Interviewer: The target is a CdiI immunity protein domain-containing protein from Streptomyces.

Its sequence: MAENVQADPRFRNFFRAYLDLERGYENTGHLRRTLWSFRESYVALIRSGFEQIMSDGDFGIAEYERLTDIEFPDRETLHAYLRDMYDYLFGDAPEQPMPPG

The starting nanobody, numbered sequentially along its chain: QVQLQESGGGLVQAGGSLRLSCAASGNISIIREMGWYRQAPGKEREFVAGITRIFTYYADSVKGRFTISRDNAKNTVYLQMNSLKPEDTAVYYCAARPYNSTWPYWGQGTQVTVSS

Folding the sequences together gives this model.
């Protein structure tokens, strides 16, 4: 049960609060800085949750739309965006990626 | 622009192994993800495996049999294909995807034929 991070309400709320329809298309550019301003345990939870959803394969476009109101055309496009988002939040990518328009 | 050159395809008996290579050249600094797709005659191109700096991921049909890896010094990605089946017969294409983009660059393809 400790391995079910993607079901954790705090992880799911990250999408609702920061990646929803209103914010996901905004050119804010500061989400990485915002995330890292939280406690280390929260940052680790978000990191673990991203890693879990990308390794598991169950997280699809219907679930993402439920959390964010953003419609992706297919699972491949969604997961490419999420991998780029991971690289932005936890790697060295310079800019926040955008969902398809 | 980015150029991709595949190699390593050929004819192999079922149960055998092949290793494909894909060398990238050109403006490779914009590429953060590489991978392999395949297309059998009369079918749509389908995803096989992908690799970023952090993740590797696979189509269900090849998990446990295929391994993707990367040599950053050579800008080359490999696909080790073990326990090959006739169903793996296809043209295999290398793909490279720029960050924040849905338009991967494609190689010319290399034929893999698995005989029974």
């Amino acid at each position: 049960m400790a391995e079910n991070v993607q079901a954790d309400p705090r992880f799911r709320n990250f999408f609702r609060a920061y990646l929803d329809l209103e914010r996901g298309y905004e050119n804010t550019g500061h989400l990485r800085r915002t995330l890292w301003s939280f406690r280390e345990s929260y940052v680790a939870l978000i990191r673990s949750g991203f890693e879990q959803i990308m390794s598991d394969g169950d997280f699809g476009i219907a679930e993402y739309e439920r959390l964010t109101d953003i419609e992706f055309p297919d699972r491949e496009t969604l997961h490419a965006y999420l991998r780029d988002m991971y690289d932005y939040l936890f790697g060295d990518a310079p800019e926040q990626p955008m969902p398809p328009g | 622009q980015v150029q991709l050159q595949e190699s390593g395809g050929g004819l192999v008996q079922a149960g055998g192994s092949l290793r494909l290579s894909c060398a990238a050249s050109g403006n490779i600094s914009i590429i953060r993800e590489m991978g392999w797709y395949r297309q059998a005659p009369g079918k749509e191109r389908e995803f096989v495996a992908g690799i970023t700096r952090i993740f590797t991921y696979y189509a269900d049909s090849v998990k446990g049999r295929f391994t993707i890896s990367r040599d950053n010094a050579k800008n080359t990605v490999y696909l080790q294909m073990n326990s090959l089946k006739p169903e793996d017969t296809a043209v295999y294409y290398c793909a490279a995807r720029p960050y924040n983009s849905t338009w991967p660059y494609w190689g010319q393809g290399t034929q893999v034929t698995v005989s029974s």

All structures and changes in binding discussed here are computed predictions, not measurements.

The first step pairs R97N with Y99M in the binder's CDR3. What happens?

Designer: The pair ranks far lower, so the starting design stays. Binder R97 forms a salt bridge with target D84 and a hydrogen bond to the backbone of target A80, while Y99 bonds to the target backbone at D84 and E95. The variant cannot be placed reliably on the target. Losing those polar interactions may be why, but I cannot separate the two substitutions.

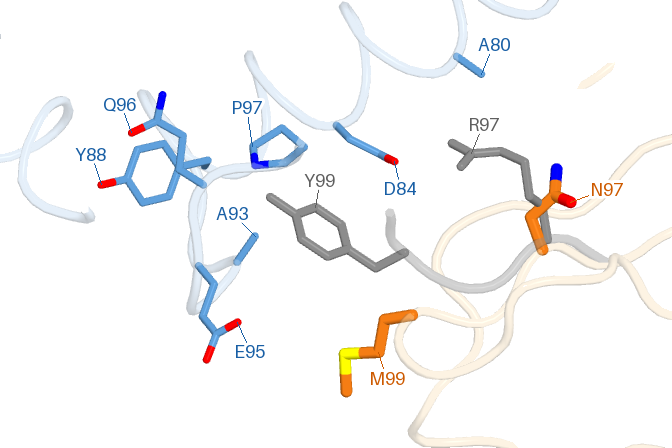
R97N and Y99M are overlaid on the earlier pose near target A80, D84, E95 and P97, with old side chains gray, new ones orange and target residues blue. Only one of the repeated predictions is pictured each time, with dashes for its possible hydrogen bonds; the text follows the consensus of the predictions, so the two can differ.

Interviewer: What about I28T in CDR1 with T56P in CDR2?

Designer: Together they are expected to help, and both carry forward. Neither position touches the target steadily, before or after. Elsewhere, binder T52 settles against target R83 and binder K63 bonds to the backbone of target S55, while binder Y37 loses its hydrogen bond to target E76. The benefit may be indirect, perhaps through loop shape.

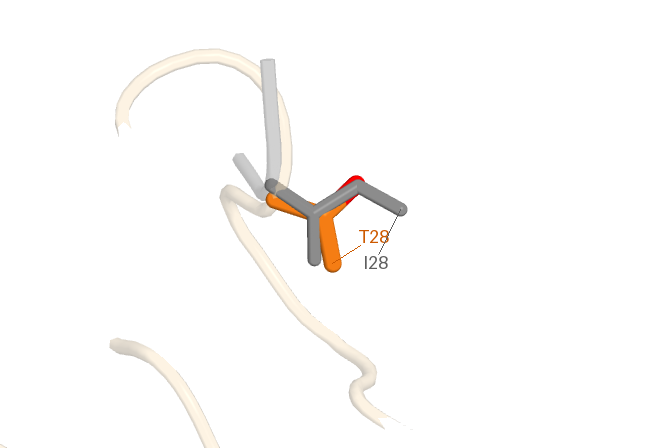
I28T is shown, with no target residue near enough to draw.

Interviewer: How does F55M in CDR2 compare with that design?

Designer: It is inferior by the score, so F55 stays. The phenylalanine rests against target E51, M54 and Y86, whereas methionine misses Y86. Binder Y37 and W103 gain hydrogen bonds to target E76, but these apparently do not make up for the aromatic ring's packing.

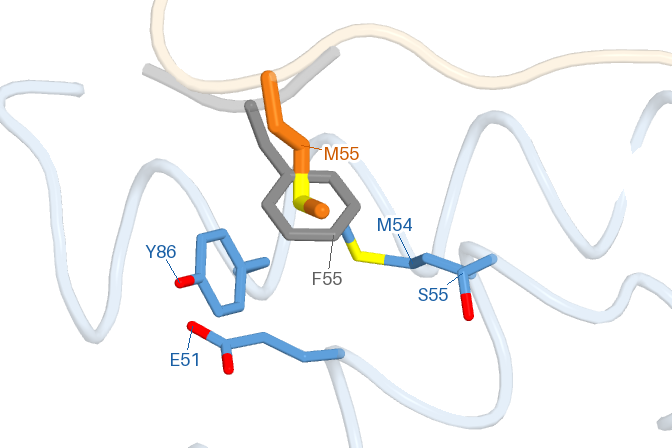
F55M is shown beside target E51, M54, S55 and Y86.

Interviewer: And R32G in CDR1?

Designer: That ranks higher and becomes the best design so far. Glycine gives up the arginine's salt bridges to target D87 and D92, and binder Y99 loses its bonds to the target backbone. In return, binder T52 and the backbone of R53 form hydrogen bonds to target D87, and binder R97 bonds to the backbone of target A80. My inference is that removing the long side chain lets CDR2 engage D87 more favorably.

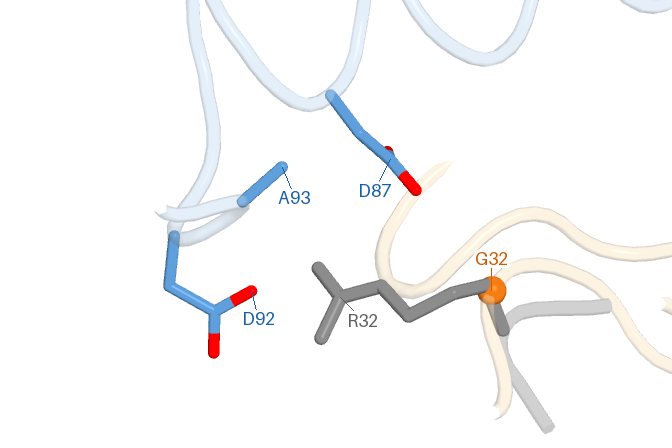
R32G is shown near target D87, D92 and A93.

Interviewer: Next come T52F and I54R, both in CDR2. How do they fare?

Designer: They are expected to hurt badly, and neither is kept. F52 lies against target M54, R83, Y86 and D87 but lacks threonine's hydrogen bond to D87. R54 trades isoleucine's packing against target Y86 and F90 for a salt bridge with E51. Between them, binder R53 loses its backbone bond to target D87 and switches its salt bridge from D92 to D87. The new contacts seem a poor exchange, though either substitution could be responsible.

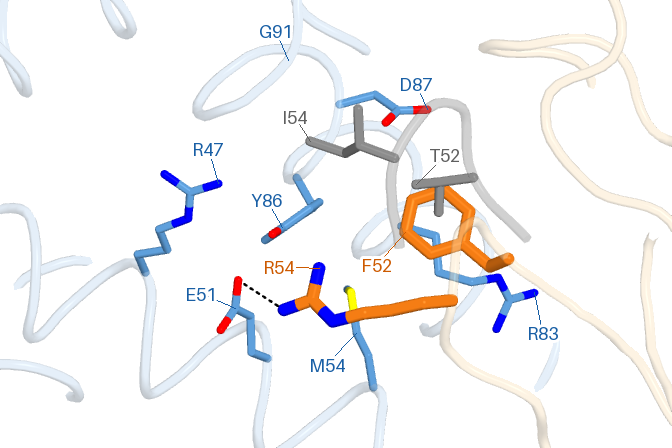
T52F and I54R are shown among target E51, M54, R83, Y86 and D87.

Interviewer: What does Y57D do in the same loop?

Designer: It ranks far lower and is dropped. Binder Y57 both lies against target R83 and hydrogen-bonds to it. Aspartate might look like a natural partner for arginine, but no dependable binding arrangement emerges. It probably lacks the reach and broad surface that tyrosine offers.

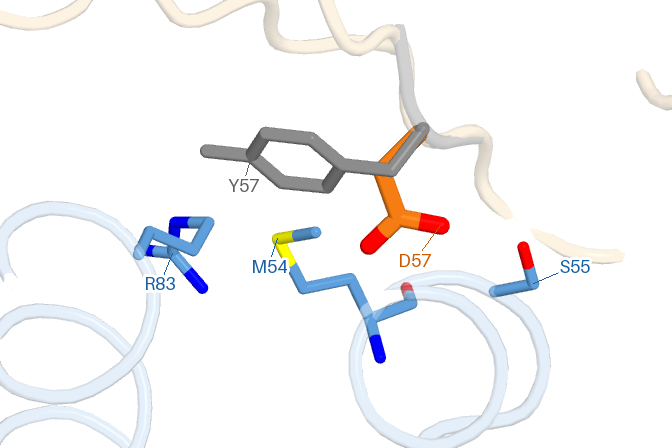
Y57D is overlaid on the earlier pose beside target M54, S55 and R83.

Interviewer: Suppose R53Y in CDR2 comes with T102N in CDR3.

Designer: That variant is far inferior by the score and is set aside. Binder R53 has a salt bridge to target D92, which tyrosine cannot make, while T102 only grazes target T77. That makes R53Y a suspect, but the variant's placement is uncertain and this step isolates neither substitution.

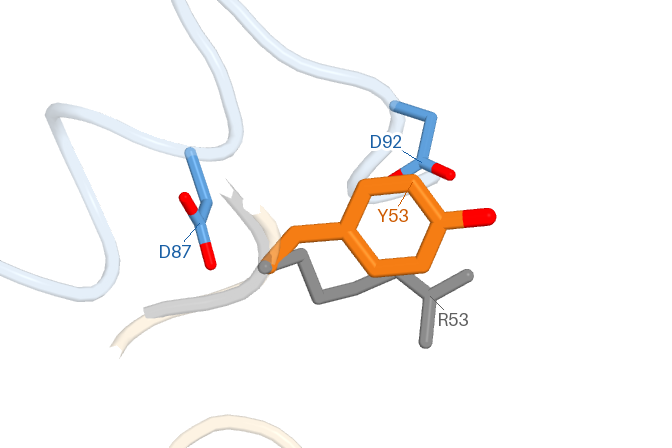
R53Y is overlaid on the earlier pose near target D87 and D92.

Interviewer: How about Y99S in CDR3?

Designer: It ranks about the same, so the design is unchanged. By now binder Y99 only leans on target D84 and A93. Serine just brushes D84, and binder R53 shifts its packing from target D92 to A93. The tyrosine ring seems to contribute little here.

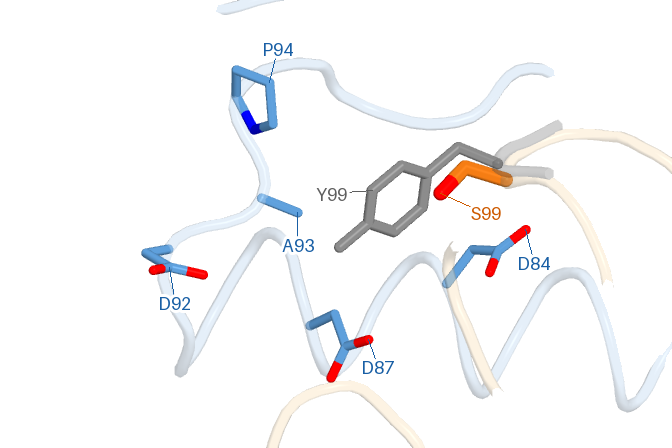
Y99S is shown near target D84, D87, D92, A93 and P94.

Interviewer: The next step combines T52Y in CDR2 with N100I in CDR3. What is the prediction?

Designer: The combination is expected to hurt greatly and is not kept. Binder T52 hydrogen-bonds to target D87, and N100 bonds to target D84 and the backbone of M98. Both small polar side chains give way to bulkier or greasier ones, which may spoil the fit. Without a trustworthy model of the complex, I cannot say which contacts survive.

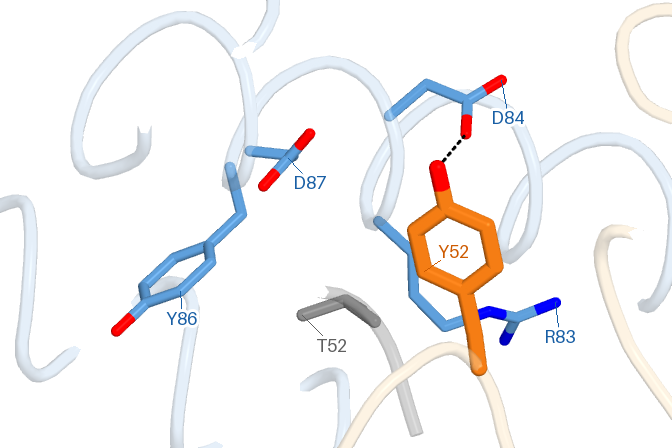
T52Y is shown with target R83, D84, Y86 and D87.

Interviewer: Staying with CDR3, what about Y99R?

Designer: It is superior by the score and joins the best design so far. Where tyrosine rests on target D84 and A93, arginine only skims D84, A93 and P94, and binder R53 stops packing against target D92. The contacts do not explain the gain. A positive charge may suit the target's nearby D84, D87 and D92, although no new salt bridge appears.

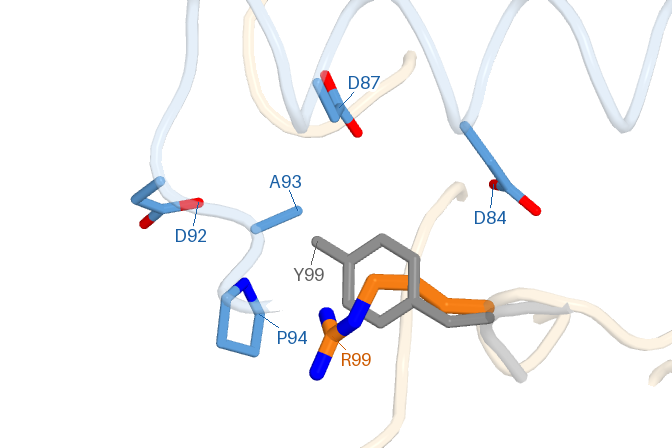
Y99R is shown near target D84, D87, D92, A93 and P94.

Interviewer: And N100G next door?

Designer: The ranking hardly moves, and N100 stays. Glycine loses the hydrogen bond to the backbone of target M98 but keeps the bond from its own backbone to target D84, and binder R99 now rests against D84. The asparagine side chain appears dispensable.

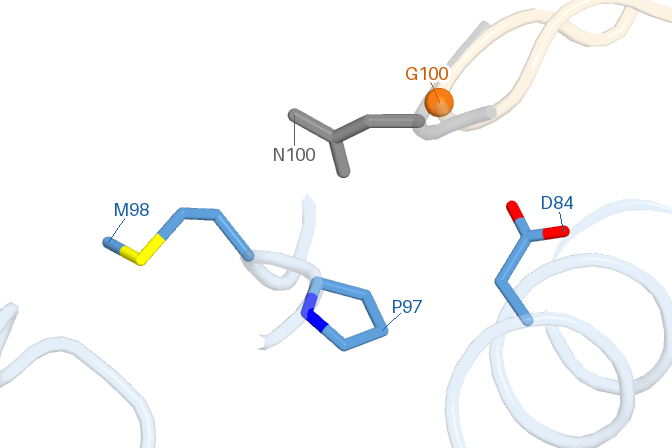
N100G is shown beside target D84, P97 and M98.

Interviewer: What happens with T52I alone?

Designer: It ranks far lower, so threonine remains. Isoleucine touches target R83 and D87 but has no hydroxyl to bond with D87. Binder R53 also loses its backbone bond to D87, I54 leaves target Y86, and N100 loses its bond to target M98. Since threonine and isoleucine branch alike, I infer that the hydroxyl, the smaller size or both help seat CDR2.

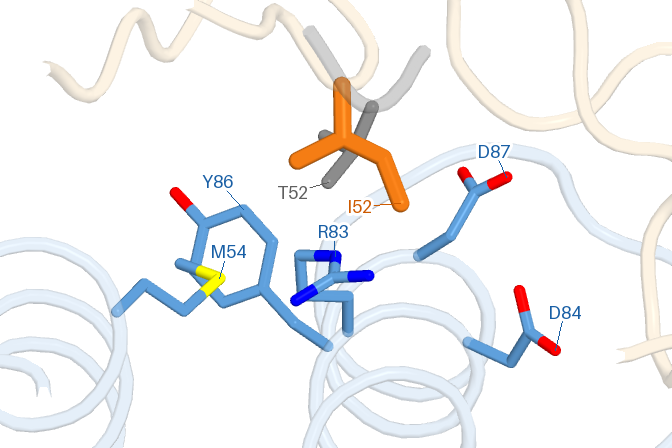
T52I is shown among target M54, R83, D84, Y86 and D87.

Interviewer: And if T52P is paired with N100G?

Designer: The pair is far inferior by the score and is discarded. No clear binding position is predicted. Because N100G alone makes little difference, proline is the likelier cause. It removes the hydroxyl that bonds to target D87 and may also distort the CDR2 backbone.

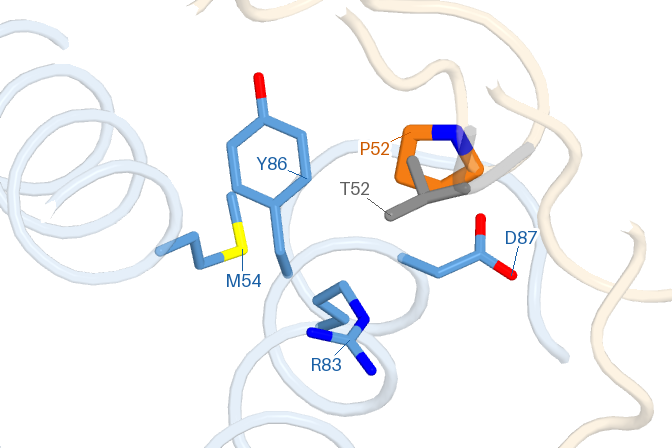
T52P is shown with target M54, R83, Y86 and D87.

Interviewer: What does T102L in CDR3 do?

Designer: It comes out roughly level by the score, so T102 is retained. Threonine and leucine both sit against target T77, and the other contacts hold. This spot seems to accept either a small polar side chain or a larger nonpolar one.

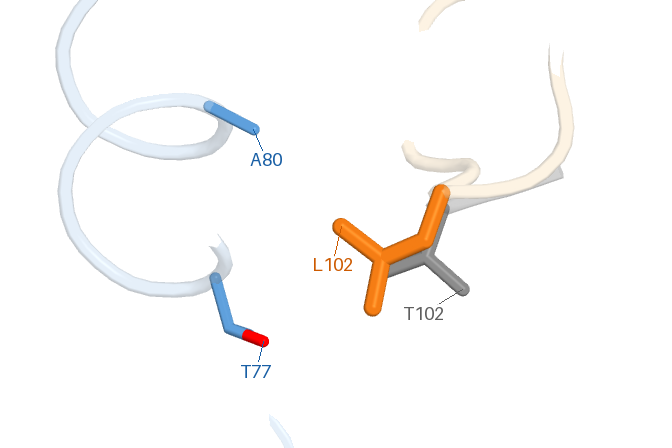
T102L is shown beside target T77 and A80.

Interviewer: How do F55L in CDR2 and R97L in CDR3 fare together?

Designer: They are expected to hurt severely, and neither carries forward. The binder loses the ring that lies against target E51, M54 and Y86, along with the charge that pairs with target D84. Either loss could matter, and the modelled complex is too uncertain to show what the leucines do.

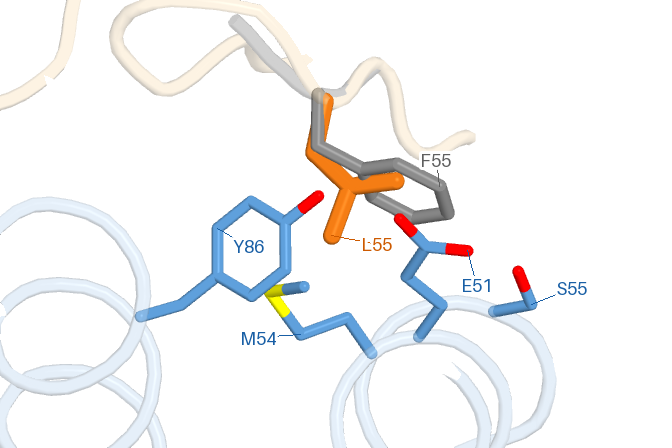
F55L is overlaid on the earlier pose near target E51, M54, S55 and Y86.

Interviewer: What about T52F with N100G?

Designer: That ranks far below the best design so far, which stands. G100 keeps its backbone bond to target D84. F52 spreads over target M54, R83, Y86 and D87 without threonine's hydrogen bond, and the binder shifts. Its R53 gains a salt bridge to target D87 but loses the backbone bond there and the bridge to D92. With N100G neutral alone, the likely explanation is that the bulky ring displaces CDR2.

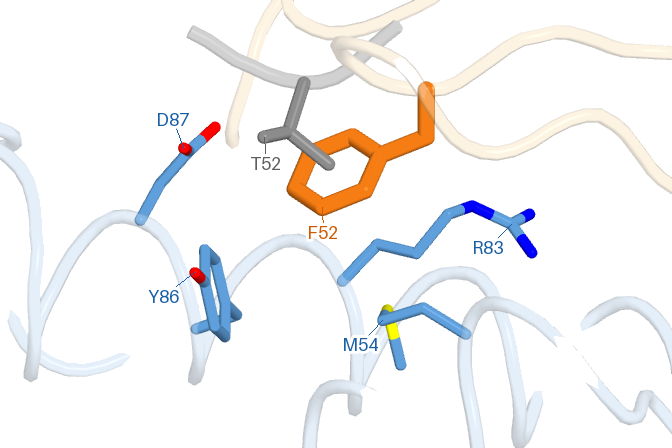
T52F is shown among target M54, R83, Y86 and D87.

Interviewer: Over in CDR1, what is the effect of E33W?

Designer: By the score it is far inferior, so E33 stays. The glutamate lies against target R83 and forms a salt bridge with it. Tryptophan removes the charge and adds considerable bulk, either of which could explain why the variant finds no convincing fit.

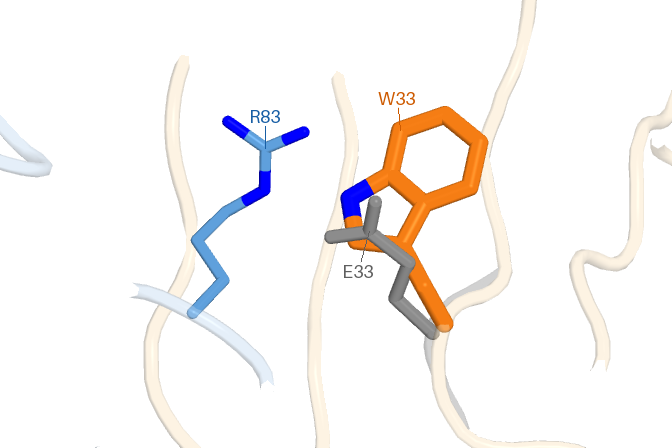
E33W is overlaid on the earlier pose beside target R83.

Interviewer: And R53Y by itself?

Designer: It is expected to hurt and is not adopted. Tyrosine preserves the backbone hydrogen bond to target D87 but loses arginine's packing there and its salt bridge with target D92. That suggests the long, positive side chain contributes beyond what the backbone provides.

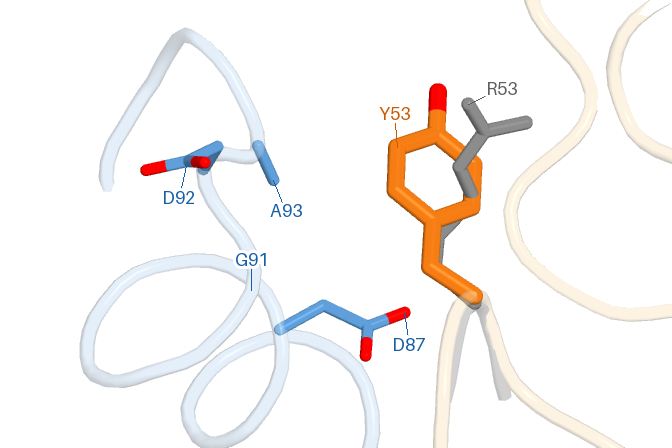
R53Y is shown near target D87, G91, D92 and A93.

Interviewer: How does I54R in CDR2 do with N100L in CDR3?

Designer: The variant ranks far lower and is left behind. A charged residue replaces the isoleucine that nestles against target Y86 and F90, and leucine cannot make asparagine's side-chain bond to target M98. I suspect I54R, but the new contacts cannot be predicted reliably, and tolerance of glycine at binder position 100 does not establish tolerance of leucine.

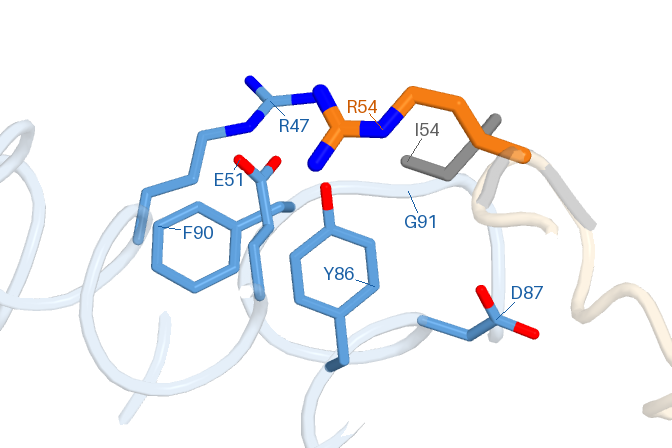
I54R is overlaid on the earlier pose near target R47, E51, Y86 and F90.

Interviewer: Which design is best overall?

Designer: The one carrying I28T, R32G, T56P and Y99R. It ranks far higher than the start, and its interface is predicted with confidence.

Its sequence: QVQLQESGGGLVQAGGSLRLSCAASGNTSIIGEMGWYRQAPGKEREFVAGITRIFPYYADSVKGRFTISRDNAKNTVYLQMNSLKPEDTAVYYCAARPRNSTWPYWGQGTQVTVSS

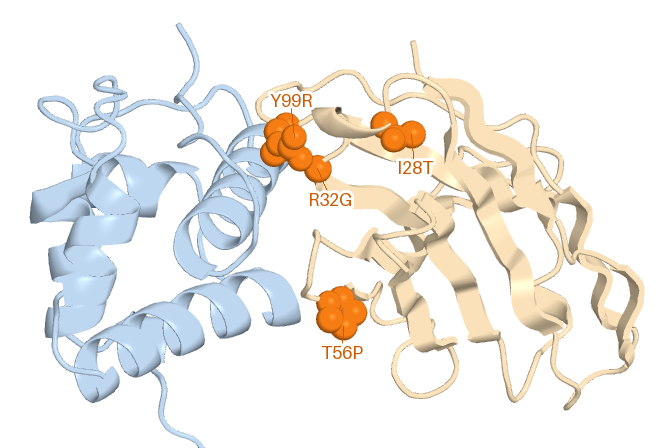
The whole final complex is shown with the target pale blue, the binder pale orange and the side chains that differ from the start as orange spheres.

Interviewer: So what does this target want from a binder?

Designer: The predictions favor a close polar match to target R83, D84, D87 and D92, with nonpolar packing alongside. Binder CDR2 carries much of it. Position 52 favors a small hydrogen-bonding threonine facing target D87, and every variant replacing it ranks far lower. Position 53 favors arginine reaching target D92, and 55 an aromatic ring against target M54 and Y86. A hydrophobic residue at 54 appears to suit target Y86 and F90, though that evidence comes from paired substitutions.

Target R83 is best met by the binder's acidic E33 and aromatic Y57. Target D84 pairs with binder R97, which looks worth keeping although it is never changed alone. Binder positions 99, 100 and 102 allow more freedom, with arginine preferred at 99. Glycine is favored over arginine at 32, and T28 and P56 are supported only as a pair.

The predictions argue against bulk or proline at binder position 52, tryptophan at 33, aspartate at 57, and giving up the charge at 53 or the ring at 55. They also discourage extra packing or salt bridges that come at the cost of CDR2's hydrogen bonds to target D87.